The starting design is a nanobody (VHH) against an archaeal NADPH-dependent oxidoreductase. All structures and binding effects here are computed, not measured.

Target: MGKVAIWAASTGKNMELAEKFADELKLQGHEADIVDLCGLEFPLFSPKLAATIMPLDGMADLMLRLSSADAWVVCAPEYNGLNPPSLANTVAWLSKEGDDFRALFNEKPVGLATASGGGGEYVITAMRMQFAYLGCTVVGRVVISKSWKEANPESITAVVDSLNKLIS

Starting design: QVQLVESGGGLVQAGGSLRLSCAASGFTVSKYINAWYRQAPGKQRELVAAILPSGSTSYADFVKGRFTISRGNAKNTVYLQMNSLSVEDTAVYYCATINIRSSRRLRRYWGQGTQVTVSS

The two are predicted to dock like this:
């Protein structure tokens, strides 16, 4: 039993995918916390802006939710072959907290998922690269849900099973 | 060894104020998340306020601007200024330090708590 935070990087299909992950996590005896990245309303990151407006409203709550979780699942759409702005912006702001930008990410178990209109492989690749770079332990199995084919429940279970092994 | 010692609790009339202090030893408060939680009888422990190394703060919705978390780095102490207290604020208040590193052995350190009682 553990806590898993689910990053929902859009309000439509990827929120629905996040809810499916939450259901599976609860079935397996975990607490699930869906973090709506679009709802954070952080301004667009730039180094100049960060130097003048930190601390941000909402950042402490976000950091507590992410750091107290034993693992994460990231549900993000593929926008123009890459990460959505909500995800990229959130990571940029998170990396500015404290003296060590890796402190939140080091050794965090992470599962990756996308609900995309087409391929989805590009955003999965981009997310794997970024989270691994930051020091996360990224699970090999992924979930790709397409507009013509919903995510296979067995794939969601496989990702959660892999996270369970890293949590214990 | 990490130690957190709360003080400043007590009995106060509704509408009054208290300032809670959490003296820390064994670590530097400004390098970690520092938080105040509370637990009323028969209730789950709930977050009241938190402050990050950056100085970013978060407050539970029930605080409604009445409380302020801060820290005094020279004294290695975290504070909770509590104004406009009501009977619903009666609880044991706990100071906590939360390690923000992503290790699977996440550690959260707690003080022993200080009682706040608000009389009508």

Numbering runs sequentially along each chain, without an antibody scheme. In the binder's CDR2, Leu52 rests against target Met59, Ala60, Met63 and Glu97, and Ser58 against target Ala60 and Asp61. Binder Ser54 and Ser56 hydrogen-bond to the target loops flanking this helix. Binder Ile33 (CDR1) and Ala50 meet target Leu64, while CDR3's Arg101 and Leu106 reach target Ala103 and Ser68, respectively. Every swap is in the binder.

## Variant 1

With arginine in place of Gly55 and glutamine in place of Ser58, the design ranks worse than the start. Gly55 grazes target Pro55, and Ser58 lies against target Ala60 and Asp61. Longer side chains may crowd these spots, but the variant has no reliable pose to check.

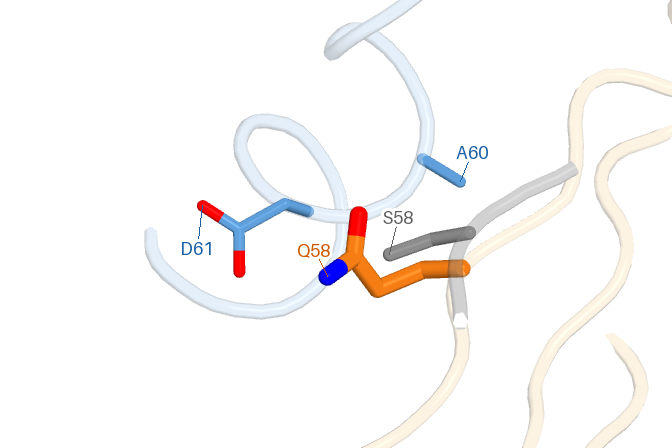
Glutamine (orange) in place of Ser58 (gray), with target Ala60 and Asp61 (blue). The close-ups each come from a single predicted structure, whose polar contacts are dashed; some don't hold up in repeat predictions, and the text doesn't count them.

## Variant 2

Histidine in place of Ile33 and glutamate in place of Arg108 give a poorer predicted binder than the start. Ile33 meets target Leu64, while Arg108 only brushes target Ser68. The new pose is uncertain, but a polar ring may suit the hydrophobic leucine less well.

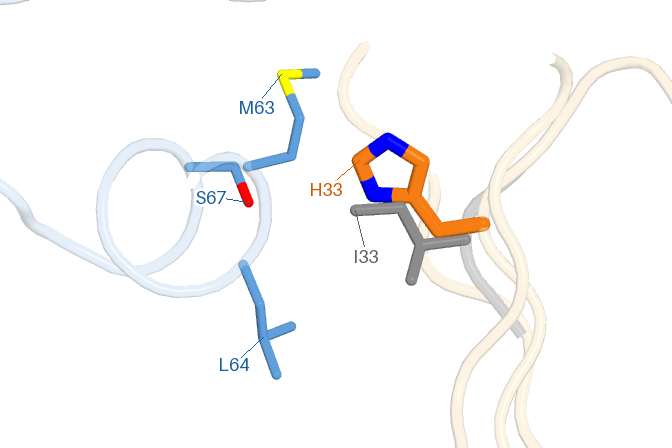
Histidine in place of Ile33, near target Met63, Leu64 and Ser67.

## Variant 3

With phenylalanine in place of Ser54 and leucine in place of Arg104, predicted affinity decreases. Phenylalanine cannot reproduce serine's hydrogen bond to target Glu97, and its ring may be too bulky. Arg104 has no stable contact to lose here. No dependable pose emerges to separate the effects.

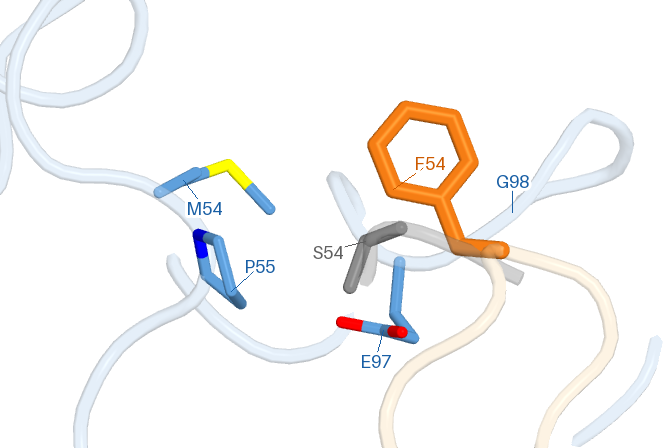
Phenylalanine in place of Ser54, among target Met54, Pro55, Glu97 and Gly98.

## Variant 4

Glycine in place of Ser103 and phenylalanine in place of Arg108 are predicted to stabilize the complex, and both carry forward. Their own contacts stay marginal: position 103 shifts from target Asn106 to Glu107, and position 108 still skims target Ser68. However, binder Arg105 gains a hydrogen bond to the backbone of target Ile167, suggesting that CDR3 settles differently.

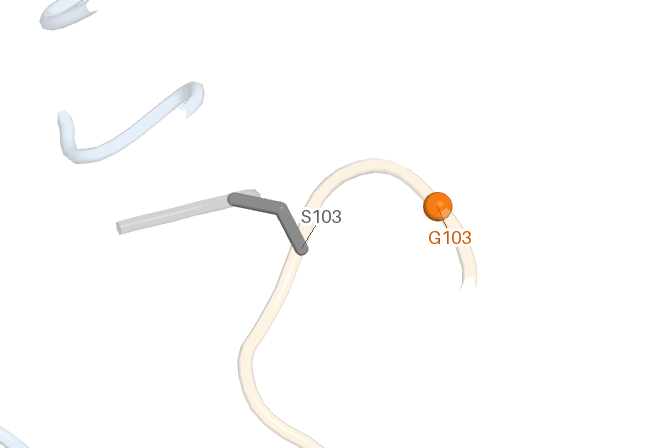
Glycine in place of Ser103, with the old binder laid onto the new pose.

## Variant 5

The variant with methionine in place of Ala50 and tyrosine in place of Leu52 scores far below variant 4, the best design so far. Ala50 already touches target Leu64, and Leu52 fits against target Met59, Ala60, Met63 and Glu97. Extra bulk probably overfills this space, though the variant cannot be placed reliably.

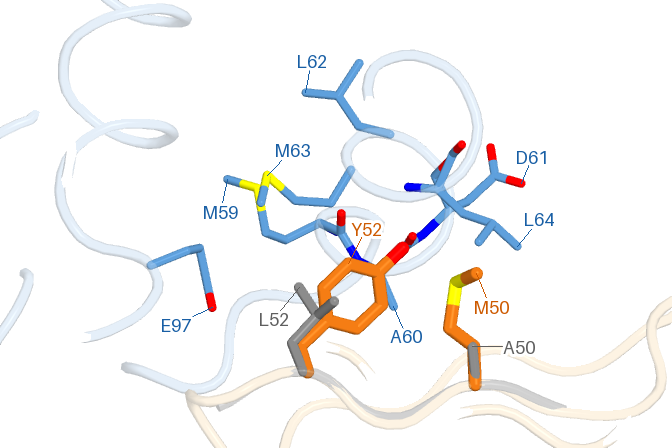
Binder Met50 and Tyr52 laid onto the earlier pose, beside target Met59 through Leu64 and Glu97.

## Variant 6

With threonine in place of Pro53 and histidine in place of Arg101, predicted affinity decreases sharply. In variant 4, Pro53 rests on target Gly98 and Arg101 forms a salt bridge with target Asp100. The new contacts are unresolved. Losing proline's rigidity could loosen CDR2, but either swap may be responsible.

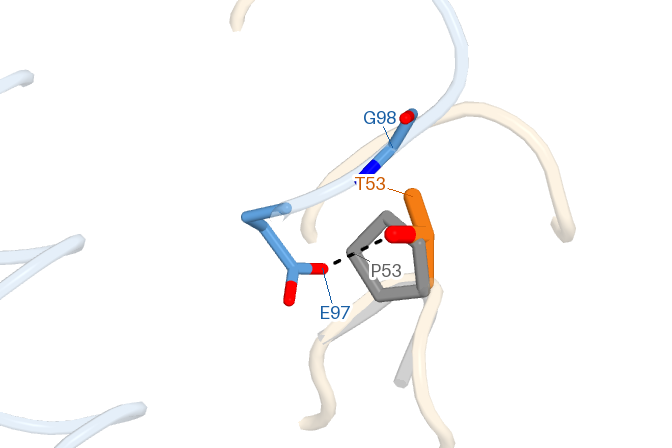
Threonine in place of Pro53, beside target Glu97 and Gly98.

## Variant 7

Phenylalanine in place of Leu52 and glutamine in place of Asn99 make a far poorer predicted binder. Asn99 has no lasting target contact, so suspicion falls on position 52, where a rigid ring may not fit against target Met59, Ala60 and Met63. No trustworthy pose confirms this.

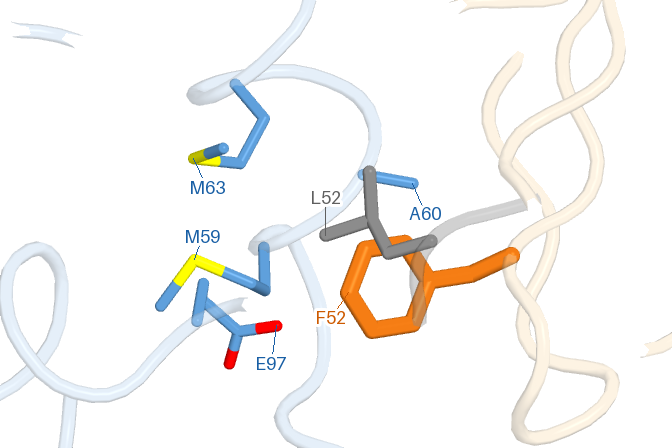
Phenylalanine in place of Leu52, with target Met59, Ala60, Met63 and Glu97.

## Variant 8

Aspartate in place of Ile33 and leucine in place of Arg101 are predicted to destabilize the complex greatly. In variant 4, Ile33 lies on target Met63, where burying a charge would probably be costly. Leucine also cannot pair with target Asp100. The variant finds no convincing pose.

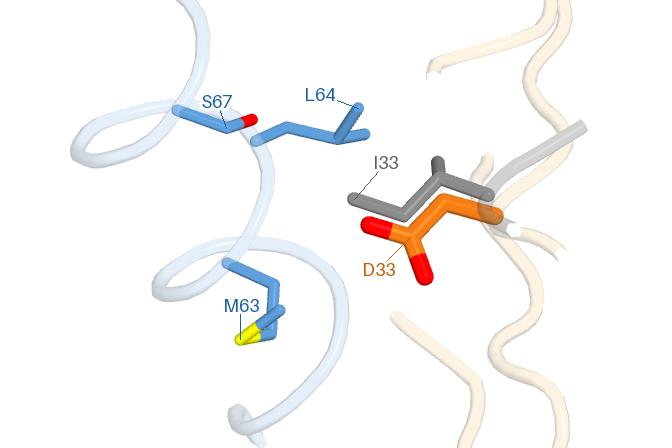
Aspartate in place of Ile33, near target Met63, Leu64 and Ser67.

## Variant 9

With serine in place of Gly103 and glutamine in place of Phe108, the design ranks worse than variant 4. Both positions still only graze the target. Elsewhere, binder Ile98 gains contact with target Leu64, but binder Ser56 loses its hydrogen bond to target Ala60's backbone, and binder Arg104 lets go of target Leu166. Again, these positions seem to act indirectly.

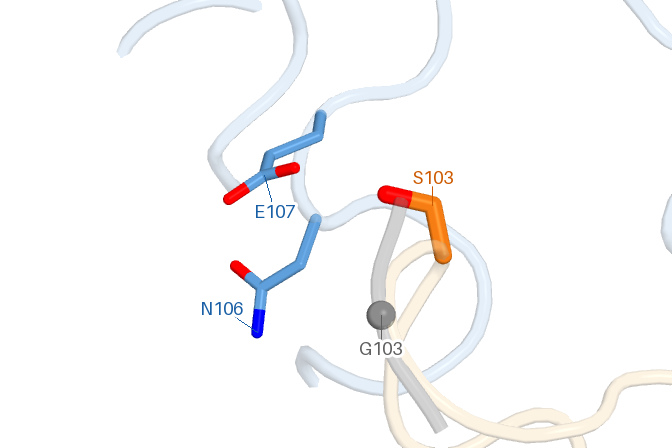
Serine in place of Gly103, near target Asn106 and Glu107, with the old binder laid onto the new pose.

## Variant 10

Glutamate in place of Ser56 and histidine in place of Arg104 bring a large decrease in predicted affinity. In variant 4, Ser56 hydrogen-bonds to the target backbone at Leu56 and Ala60, and Arg104 does so at Leu166. The new pose is unclear, but glutamate lacks serine's donor hydroxyl and histidine lacks arginine's reach, so these bonds are probably disrupted.

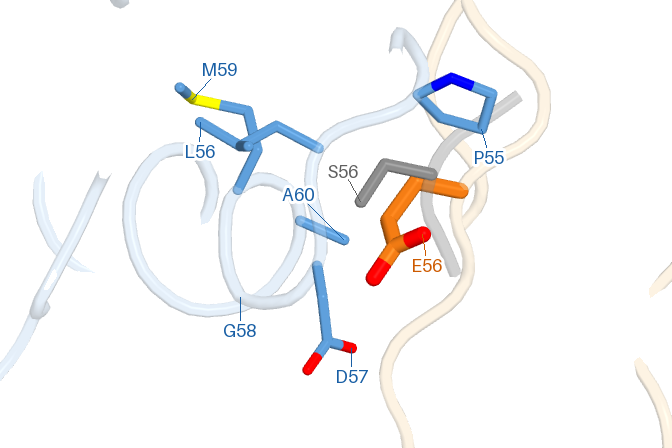
Glutamate in place of Ser56, alongside target Pro55 through Ala60.

## Variant 11

With tyrosine in place of Arg101 and aspartate in place of Arg104, the design ranks far worse. The salt bridge to target Asp100 is no longer possible, and aspartate puts negative charge at a position adjoining target Glu107. Repulsion is plausible, though there is no reliable pose to show it.

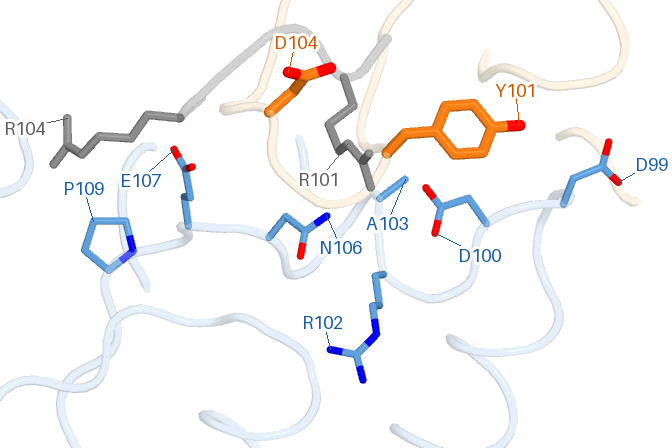
Binder Tyr101 and Asp104 laid onto the earlier pose, near target Asp100, Ala103, Asn106 and Glu107.

## Variant 12

Carrying glutamate in place of Arg104 and histidine in place of Arg105, this variant scores below variant 4. Arg104's hydrogen bonds to target Glu107 and Leu166 disappear, as does Arg105's to target Ile167. Neither replacement keeps a stable contact, suggesting that the target's C-terminal backbone suits long, positively charged donors.

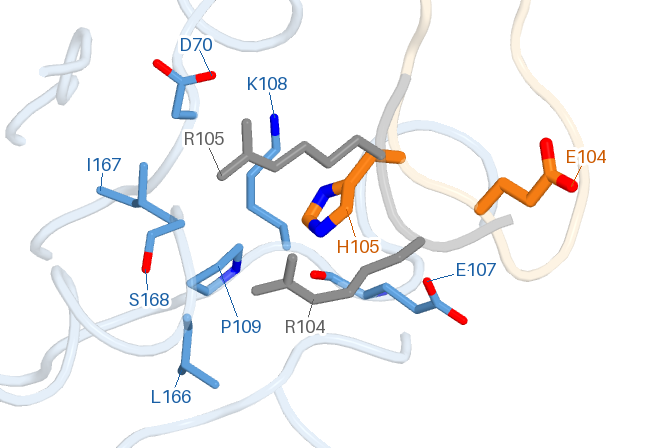
Glutamate and histidine in place of Arg104 and Arg105, near target Glu107, Leu166 and Ile167.

## Variant 13

Phenylalanine in place of Ile33 and glycine in place of Ser58 yield a much poorer predicted binder. The ring may crowd target Met63, while glycine removes the side chain lying against target Ala60 and Asp61. With the pose undetermined, neither explanation can be singled out.

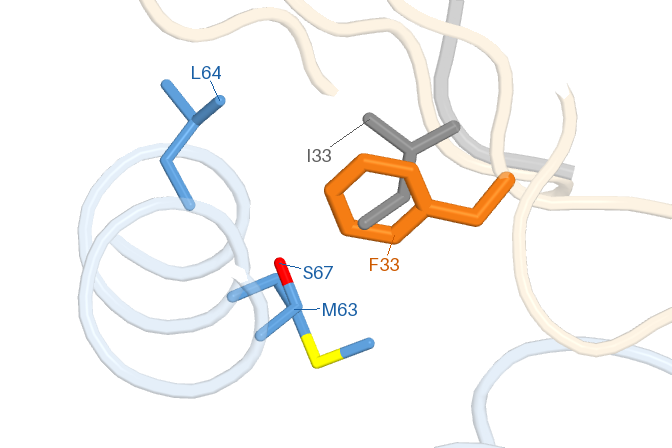
Phenylalanine in place of Ile33, near target Met63, Leu64 and Ser67.

## Variant 14

With arginine in place of Ser58 and serine in place of Phe108, the design scores far below variant 4. Arginine might in principle pair with target Asp61, yet no credible pose results. Serine's spot against the helix may be too tight for it. Losing Phe108, which brushes target Ser68, could also contribute.

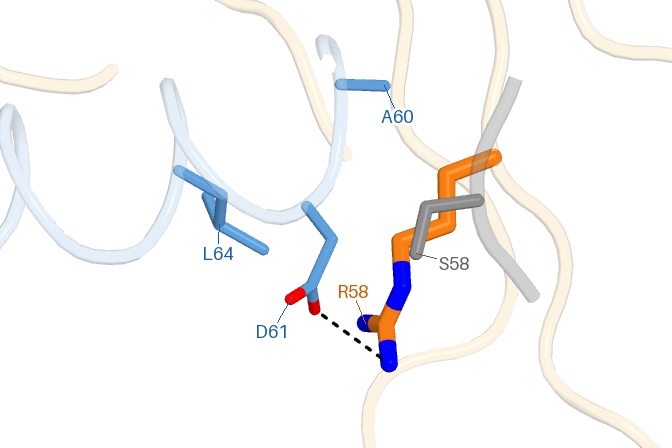
Arginine in place of Ser58, with target Ala60, Asp61 and Leu64.

## Variant 15

With isoleucine in place of both Ser54 and Arg101, predicted affinity increases greatly, making this the best design so far. Ile54 trades a hydrogen bond for packing against target Met54, Pro55 and Glu97, a partly hydrophobic surface that plausibly suits a branched side chain. Ile101 gives up the salt bridge and merely grazes target Ala103, while binder Gly103 gains backbone hydrogen bonds to target Ala103 and Lys108.

Together, these gains apparently outweigh the lost packing of binder Leu47, Leu52 and Arg104 against target Leu64, Glu97 and Leu166, respectively. Neither swap can be credited alone.

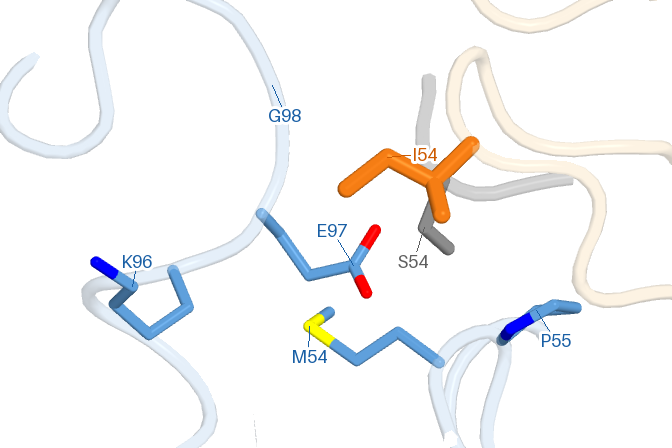
Isoleucine in place of Ser54, among target Met54, Pro55 and Glu97.

## Variant 16

With valine in place of Ile54 and lysine in place of Asn99, the design ranks better than variant 15, and both swaps are kept. Valine retains the contacts with target Met54, Pro55 and Glu97, and position 99 still has no steady partner. The contacts do not explain the gain.

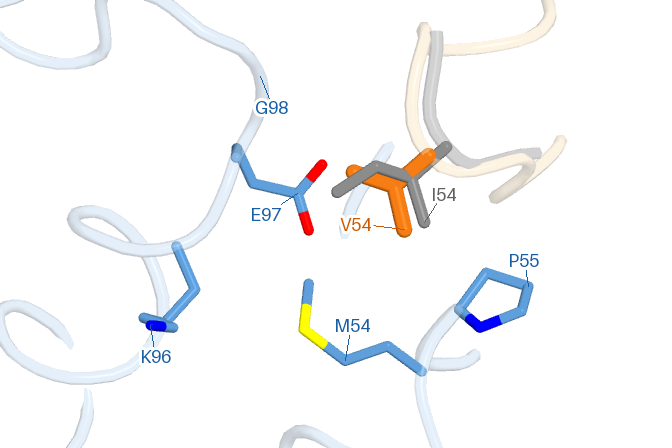
Valine in place of Ile54, among target Met54, Pro55 and Glu97.

## Variant 17

Leucine in place of Ile33 and phenylalanine in place of Leu52 make a far poorer predicted binder than variant 16. There, Ile33 only skims target Leu64, whereas Leu52 sits against target Met59, Ala60 and Met63. The new pose is unreliable, but the result echoes the other aromatic swaps at position 52, suggesting a shape mismatch.

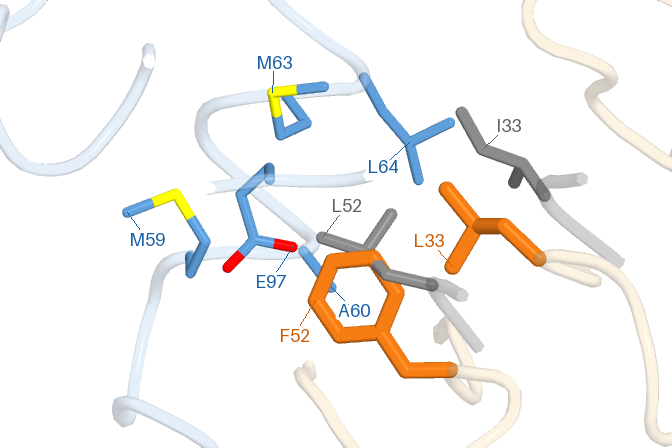
Leucine in place of Ile33 and phenylalanine in place of Leu52, near target Met59, Ala60, Met63 and Leu64.

## What the predictions favor

Variant 16 is the best overall and ranks far better than the start. It carries Val54, Lys99, Ile101, Gly103 and Phe108.

Final design: QVQLVESGGGLVQAGGSLRLSCAASGFTVSKYINAWYRQAPGKQRELVAAILPVGSTSYADFVKGRFTISRGNAKNTVYLQMNSLSVEDTAVYYCATIKIISGRRLRFYWGQGTQVTVSS

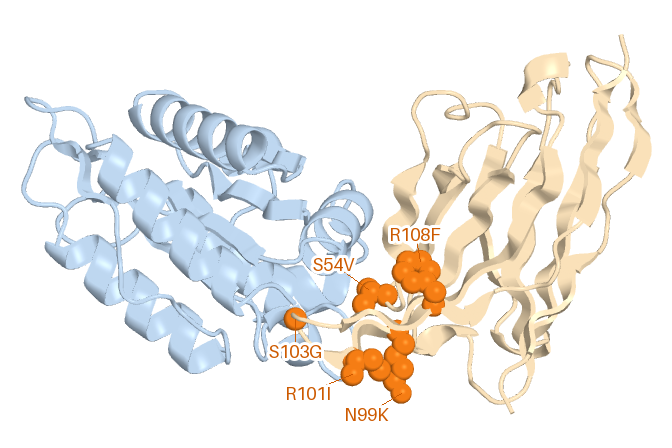
The final complex, with the target pale blue, the binder pale orange and side chains that differ from the start as orange spheres.

Because swaps come in pairs, preferences at single positions are inferences. Along the target helix from Met59 to Leu64, the predictions favor a compact CDR2: small Ala50 and Ser58, aliphatic Leu52, and a Ser56 hydroxyl for the target backbone. A branched hydrophobic residue at binder position 54 covers target Met54, Pro55 and Glu97.

In CDR3, they favor Gly103, whose backbone bonds to target Ala103, Asn106 and Lys108, and a long donor such as Arg104 reaching target Leu166. Binder Ile100 and Leu106 add packing around target Ser67. The salt bridge from binder position 101 is dispensable.

The binder changes to avoid are those seen in poorer predicted binders: aromatic rings at 52 or 54, long side chains at 50, 55, 56 or 58, acids at 104, and replacement of Ile33 or Pro53.